The target is a LytR/AlgR family response regulator transcription factor from Flavihumibacter, or possibly one domain of it: MKELVFRTAGKWELVLQEEIQYIESCNKLSKVVTVHREYLLSTPLQVLADHLPPDLFIKVHRSFIVSKLHIRGISKGSVLVADKELPISRLGRSELKQKCRMFV

The starting binder is a nanobody, numbered sequentially along its chain: QVQLVESGGGSVQAGGSLRLSCAASGKSLSTYDAGWFRQAPGKEREGVAALFYLDGSIYYADSVKGRFTVSLDNAKNTVYLQMNSLKPEDTALYYCAAIKPHPGIAVYTPSDIYWGQGTQVTVSA

The two are predicted to dock like this:
């Protein structure tokens, strides 16, 4: 239940869910940012949001999915994930408040 | 629903060869992505080789290209890893994996993945 297998550029990559910090839309690709390295997937961000475990991964903005395990703070219009301040939408803020008890 | 059993691991001197087998039961691997991961002591588990069903492509890690060959025997429902010119760096626990692919999805969760229990390969200098 902890491992994910990524098919990146025709490769099999094994990534632990707990290592993923956030995922960013990058043109038509999705960039998965982990504690070790970044992965570039051909899967669109919304498809990832629909497929990834919803208990851990929250789409907070049209361009960002964040891991609950790596949220360090939530403000009115942004979320701090590791050392990165990411924007959140109005709907994303509601989703975070509902699923992330440690900040509300 | 799919059970995978690896065999063929063992000890060999550098430069030698081994063939790993992964026999599947429950479902035919003919519509699955299937292949091999490995984990050396103190290291992350890494992808070694794979056969991808949807587009028919074959993947090899850069460290094994030209030395390892992955193949599927549909009649025996078995995926193989032929390992030639083995190096001490190939020492690891080798895991067979099978994944039911979904078009347009590049990420698979644990419920999508069937793993074998692993077979040890040890390559001495």

Every structure and every statement about binding here comes from prediction rather than measurement.

The first mutant changes A to D at position 106, in the binder's CDR3. The alanine lies against the target's R7 and uses its backbone to hydrogen bond with R7 and T43. Predicted binding is greatly improved, and this mutant becomes the incumbent. The aspartate keeps those bonds, touches the target's L41, and adds hydrogen bonds to both the side chains and the backbone of S42 and T43. A short carboxylate probably suits this loop because it can accept bonds from hydroxyl and amide groups at once.

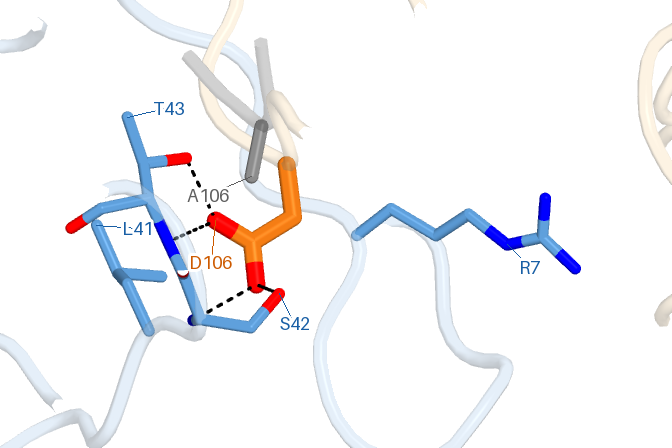
A to D at position 106 beside the target's R7, L41, S42 and T43, with the old side chain gray, the new one orange and target residues blue. In every panel, a dashed line is a polar contact in that particular model; the text follows the consensus of the predictions, so the two can differ.

The next mutant combines D to M at position 106, P to I at 110 and I to V at 113. The aspartate bonds to the target's S42 and T43, the proline grazes its N-terminal residues and Q17, and the isoleucine rests on V5. The predicted effect is strongly negative, and the model cannot place the binder reliably. Methionine cannot reproduce the carboxylate's bonds, a plausible cause, although the other mutations may contribute.

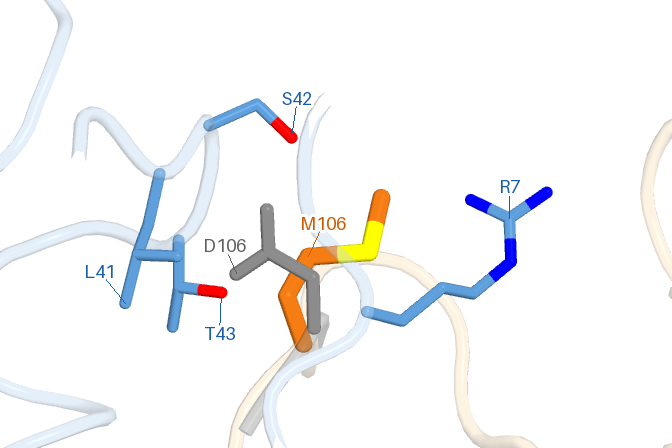
D to M at position 106, near the target's R7, L41, S42 and T43.

Another mutant carries D to Y at position 55, D to W at 106 and V to A at 107. In the incumbent, D55 of CDR2 forms a salt bridge with the target's R7, D106 holds the S42–T43 loop, and V107 nestles among L4, F6, L41 and L48. By the model, this mutant is far less likely to bind, and its placement is uncertain. It presumably sacrifices charge pairing, hydrogen bonding and hydrophobic contact together, so no single mutation can be blamed.

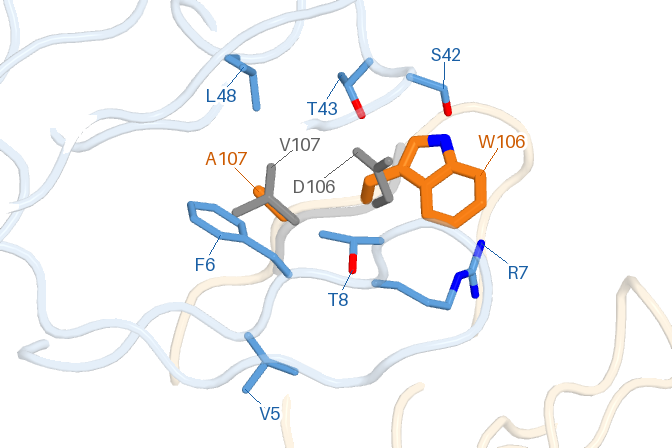
D to W at position 106 and V to A at 107, with target residues including F6, R7, S42, T43 and L48.

I to T at position 58 alters a CDR2 residue that makes no lasting contact with the target. Predicted binding is essentially unchanged, and the incumbent stays. The threonine also remains clear of the target, which likely explains the indifference.

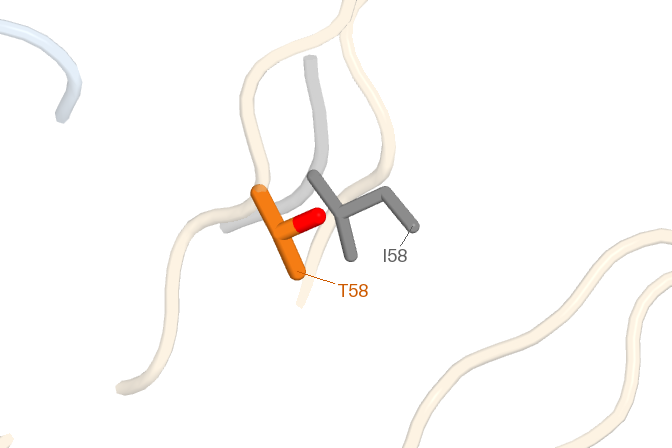
I to T at position 58, with no target residue close enough to draw.

Y to Q at position 59 is then paired with D to L at 106. The tyrosine covers the target's G10, K11 and W12, while the aspartate bonds to S42 and T43. The pair is predicted to destabilize the complex severely. Glutamine loses W12, and leucine keeps its contacts with R7 but none with the S42–T43 loop. A new salt bridge from the binder's D62 to the target's K11 evidently does not compensate. Leucine is close to aspartate in shape, so missing polarity may be part of the cost.

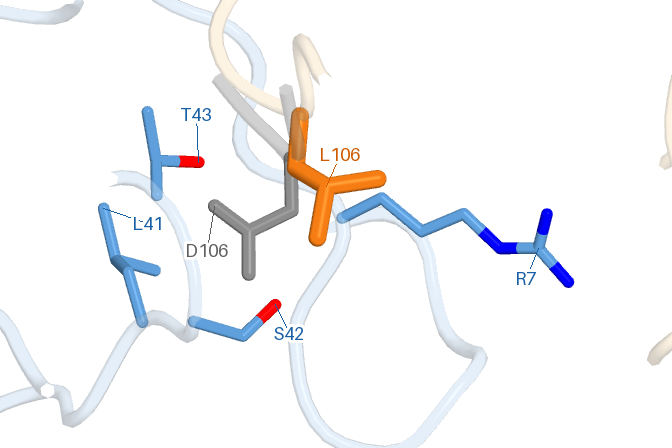
D to L at position 106, alongside the target's R7, L41, S42 and T43.

G to K at position 104 replaces a CDR3 residue that only brushes the target's T43 and P44. The predicted effect is neutral, and the mutation is not kept. Lysine makes the same marginal contact, suggesting that its side chain stays in solvent.

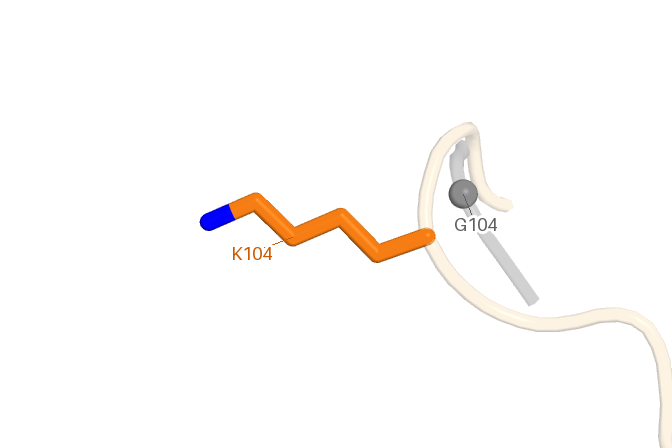
G to K at position 104, with no target residue near enough to show.

D to S at position 106, made alone, exchanges the carboxylate bonded to the target's S42 and T43 for a hydroxyl. Predicted binding is sharply reduced. Serine retains only the contacts that alanine had, with R7 and, through its backbone, T43. Being small and polar thus seems insufficient: the loop appears to need the reach and charged oxygens of aspartate.

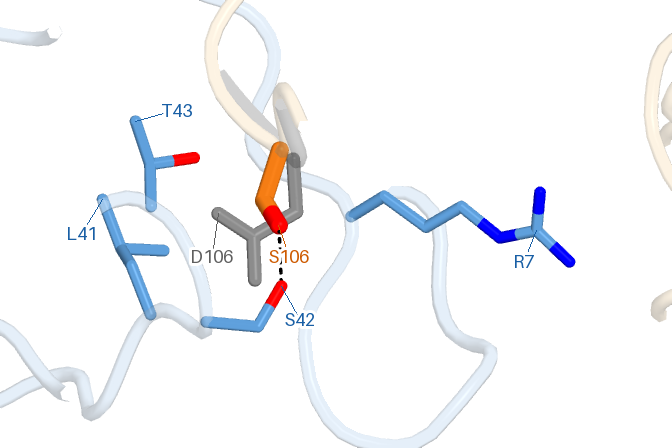
D to S at position 106, next to the target's R7, L41, S42 and T43.

The following mutant makes I to L at position 99 and V to I at 107, both in CDR3. I99 lies against the target's V5 and W12, and V107 against L4, F6, L41 and L48. Together the mutations are predicted to stabilize the complex, and both enter the incumbent. L99 keeps the same partners, while I107 retains only F6 and L48. Elsewhere, the binder's I113 gains the target's L4 and its A97 loses W12. A closer hydrophobic fit is possible, but the contacts do not clearly explain the gain.

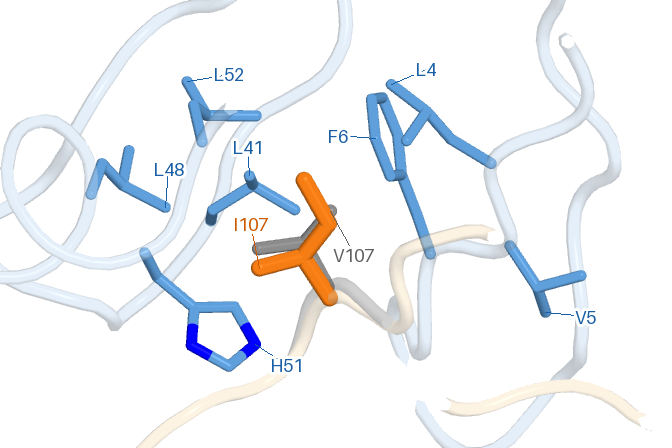
V to I at position 107, among target residues including L4, F6, L41 and L48.

F to I at position 52 comes with L to K at 99. The phenylalanine touches the target's R7 and W12, and the leucine touches V5 and W12. The model finds this mutant much less likely to bind and settles on no dependable arrangement. Putting a charge against a nonpolar patch is a likely penalty, though its effect cannot be separated from that of the change at 52.

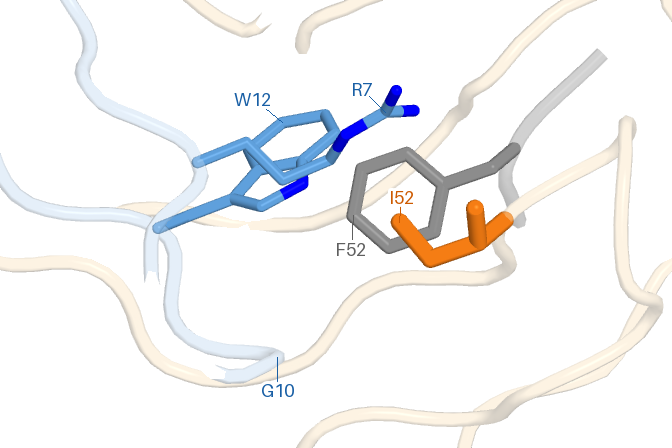
F to I at position 52, near the target's R7, G10 and W12.

I to T at position 58 is now tested in the newer incumbent, where the isoleucine still has no regular partner on the target. Predicted binding is again about the same, and the mutation is left behind. Threonine stays out of the interface, and a new contact between the binder's P110 and the target's L4 brings no evident benefit.

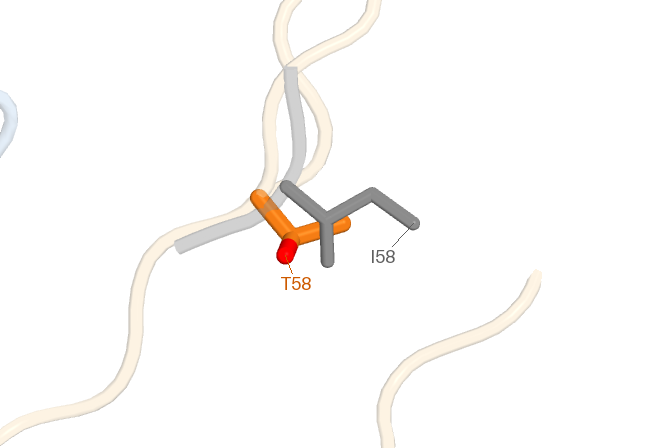
I to T at position 58, again without a target residue in drawing range.

D to L at position 33 changes a CDR1 residue that just reaches the target's W12. The predicted effect is large and negative. Leucine makes firmer contact with W12, but the binder's F52 loses both R7 and W12, and D55 loses its salt bridge to R7. The aspartate may help organize the neighboring binder loops, in which case a hydrophobic replacement could disturb more than it adds.

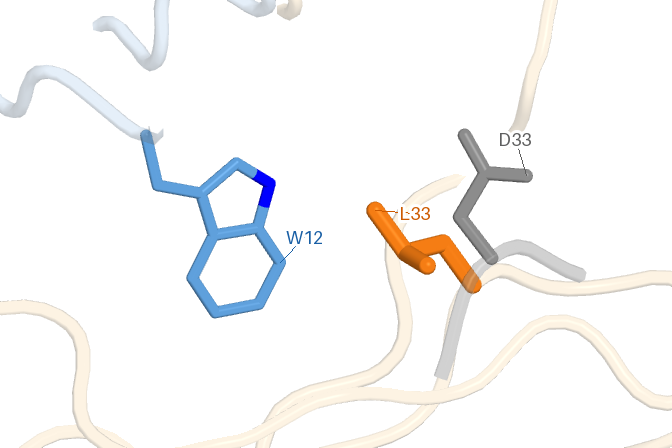
D to L at position 33, beside the target's W12.

The next mutant joins D to F at position 33 with Y to K at 108. D33 skims the target's W12, while Y108 rests on V5 and pairs with it backbone to backbone. Predicted binding is greatly reduced, with no trustworthy structure for the complex. Phenylalanine may be disruptive in the way leucine was, and lysine may suit V5 poorly, but either could be responsible.

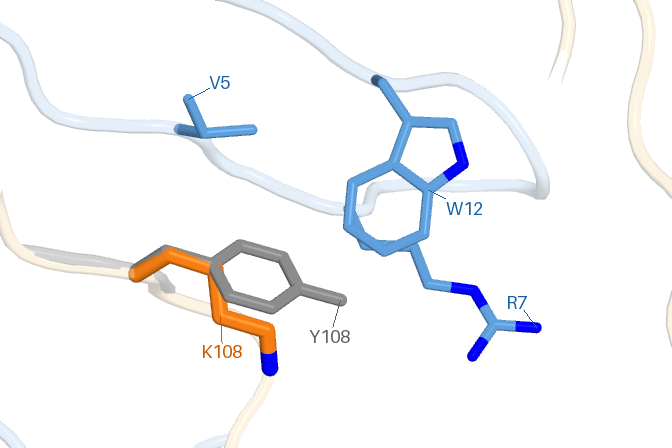
Y to K at position 108, with the target's V5, R7 and W12.

I to L at position 107 reshapes the side chain lying against the target's F6 and L48. By the model, the mutant is about as likely to bind as the incumbent, so isoleucine remains. Leucine additionally reaches the target's L41 and L52. This hydrophobic pocket seems to accept either isomer, and touching more residues need not mean fitting better.

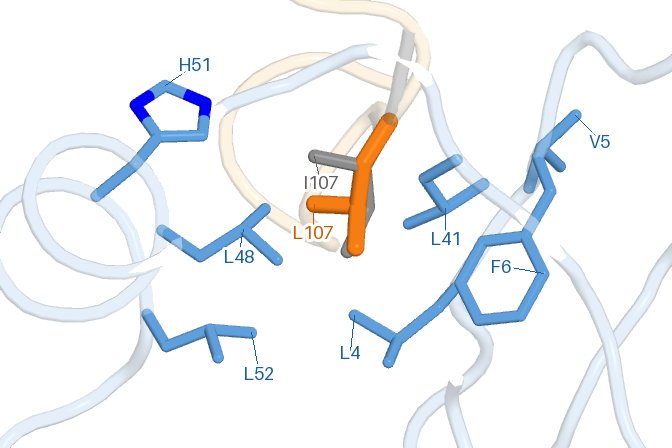
I to L at position 107, surrounded by target residues including F6, L41, L48 and L52.

A to W at position 50 is combined with I to K at 113. The alanine, in CDR2, sits against the target's W12, and the isoleucine, in CDR3, against L4 and V5. These mutations are predicted to destabilize the complex strongly. The new tryptophan still meets W12, while lysine trades the hydrophobic contacts for a hydrogen bond to the target's E3 backbone. Crowding at 50, lost nonpolar contact at 113, or both could account for the result.

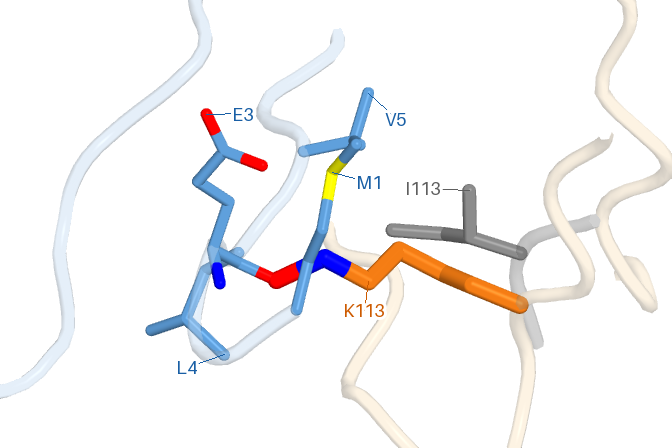
I to K at position 113, facing the target's M1, E3, L4 and V5.

F to L at position 52 removes the ring that touches the target's R7 and W12. Predicted binding is roughly unchanged, and the incumbent keeps phenylalanine. Leucine holds only W12, and the binder's D55 and S57 lose their bonds to R7. In possible compensation, its G47 and I105 gain backbone hydrogen bonds with W12 and R7, respectively. The D55 salt bridge therefore looks dispensable here, so its loss alone may not explain the result at position 33.

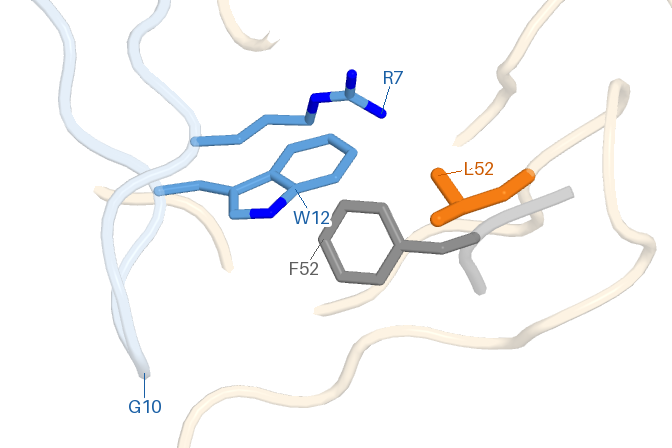
F to L at position 52, beside the target's R7, G10 and W12.

A further mutant brings together S to D at position 57, T to V at 109 and S to P at 111. S57 hydrogen bonds to the target's R7, T109 touches L4 and H51, and S111 has no consistent partner. The predicted effect is positive, and all three mutations are carried forward. D57 forms a salt bridge with R7, V109 keeps the threonine's neighbors, and P111 stays off the target. The binder's I113 and W115 gain the target's M1, though I113 loses V5 and D112 loses a hydrogen bond to H51. Charge pairing, a less polar surface against L4 and a stiffer CDR3 could each help, but none is tested alone.

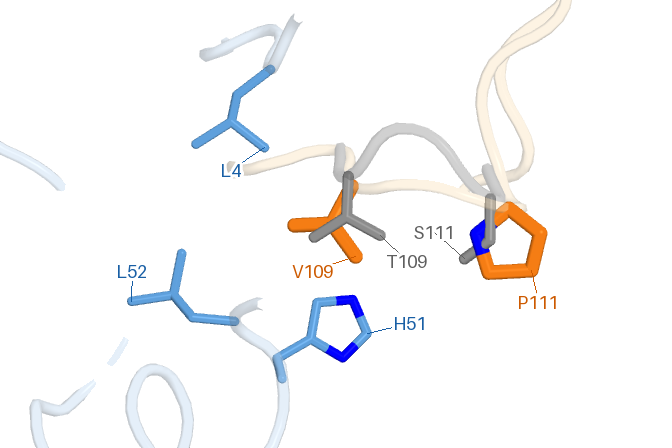
T to V at position 109 and S to P at 111, near the target's L4, H51 and L52.

A to V at position 34 enlarges a CDR1 residue at the fringe of the target's W12. The predicted effect is negligible, and the mutation is not adopted. Valine remains just as peripheral, probably too distant to add useful contact.

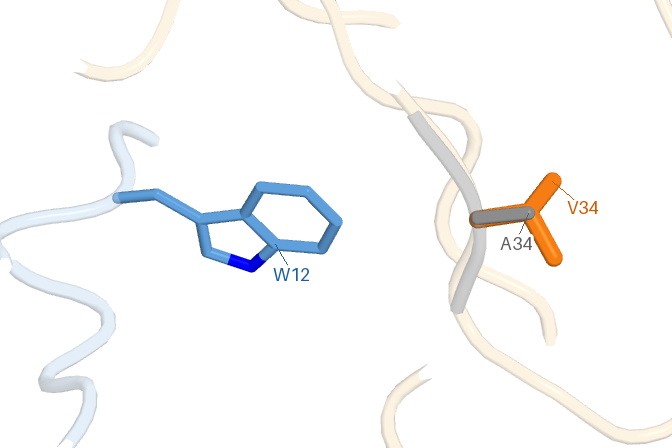
A to V at position 34, with the target's W12.

The best design overall carries D57, L99, D106, I107, V109 and P111. Its modelled interface is confident, and its predicted binding is greatly improved over the start: QVQLVESGGGSVQAGGSLRLSCAASGKSLSTYDAGWFRQAPGKEREGVAALFYLDGDIYYADSVKGRFTVSLDNAKNTVYLQMNSLKPEDTALYYCAALKPHPGIDIYVPPDIYWGQGTQVTVSA

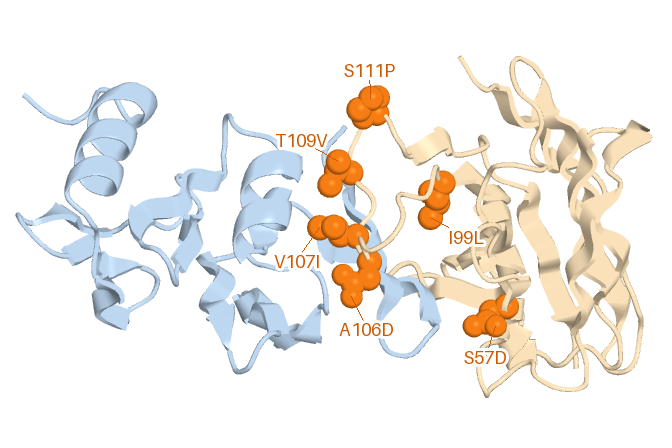
The final complex, with the target pale blue, the binder pale orange and side chains that differ from the start as orange spheres.

Against this target, the predictions most clearly favor aspartate at binder position 106, hydrogen bonded to the target's S42 and T43, while the backbones of 106 and 108 pair with R7 and V5. They favor isoleucine or leucine at 107 for the pocket at F6 and L48, and nonpolar side chains at 99, 109 and 113 along L4, V5 and W12. The binder's F37, A50 and phenylalanine or leucine at 52 cover W12, and aspartates at 55 and 57 complement R7 in the best design. Positions 34, 58 and 104 tolerate the mutations tried but offer no predicted gain.

The predictions argue against replacing D106 or putting a large hydrophobic residue in place of D33. On the weaker evidence of combined mutations, they also disfavor lysine at 99, 108 or 113 and tryptophan at 50.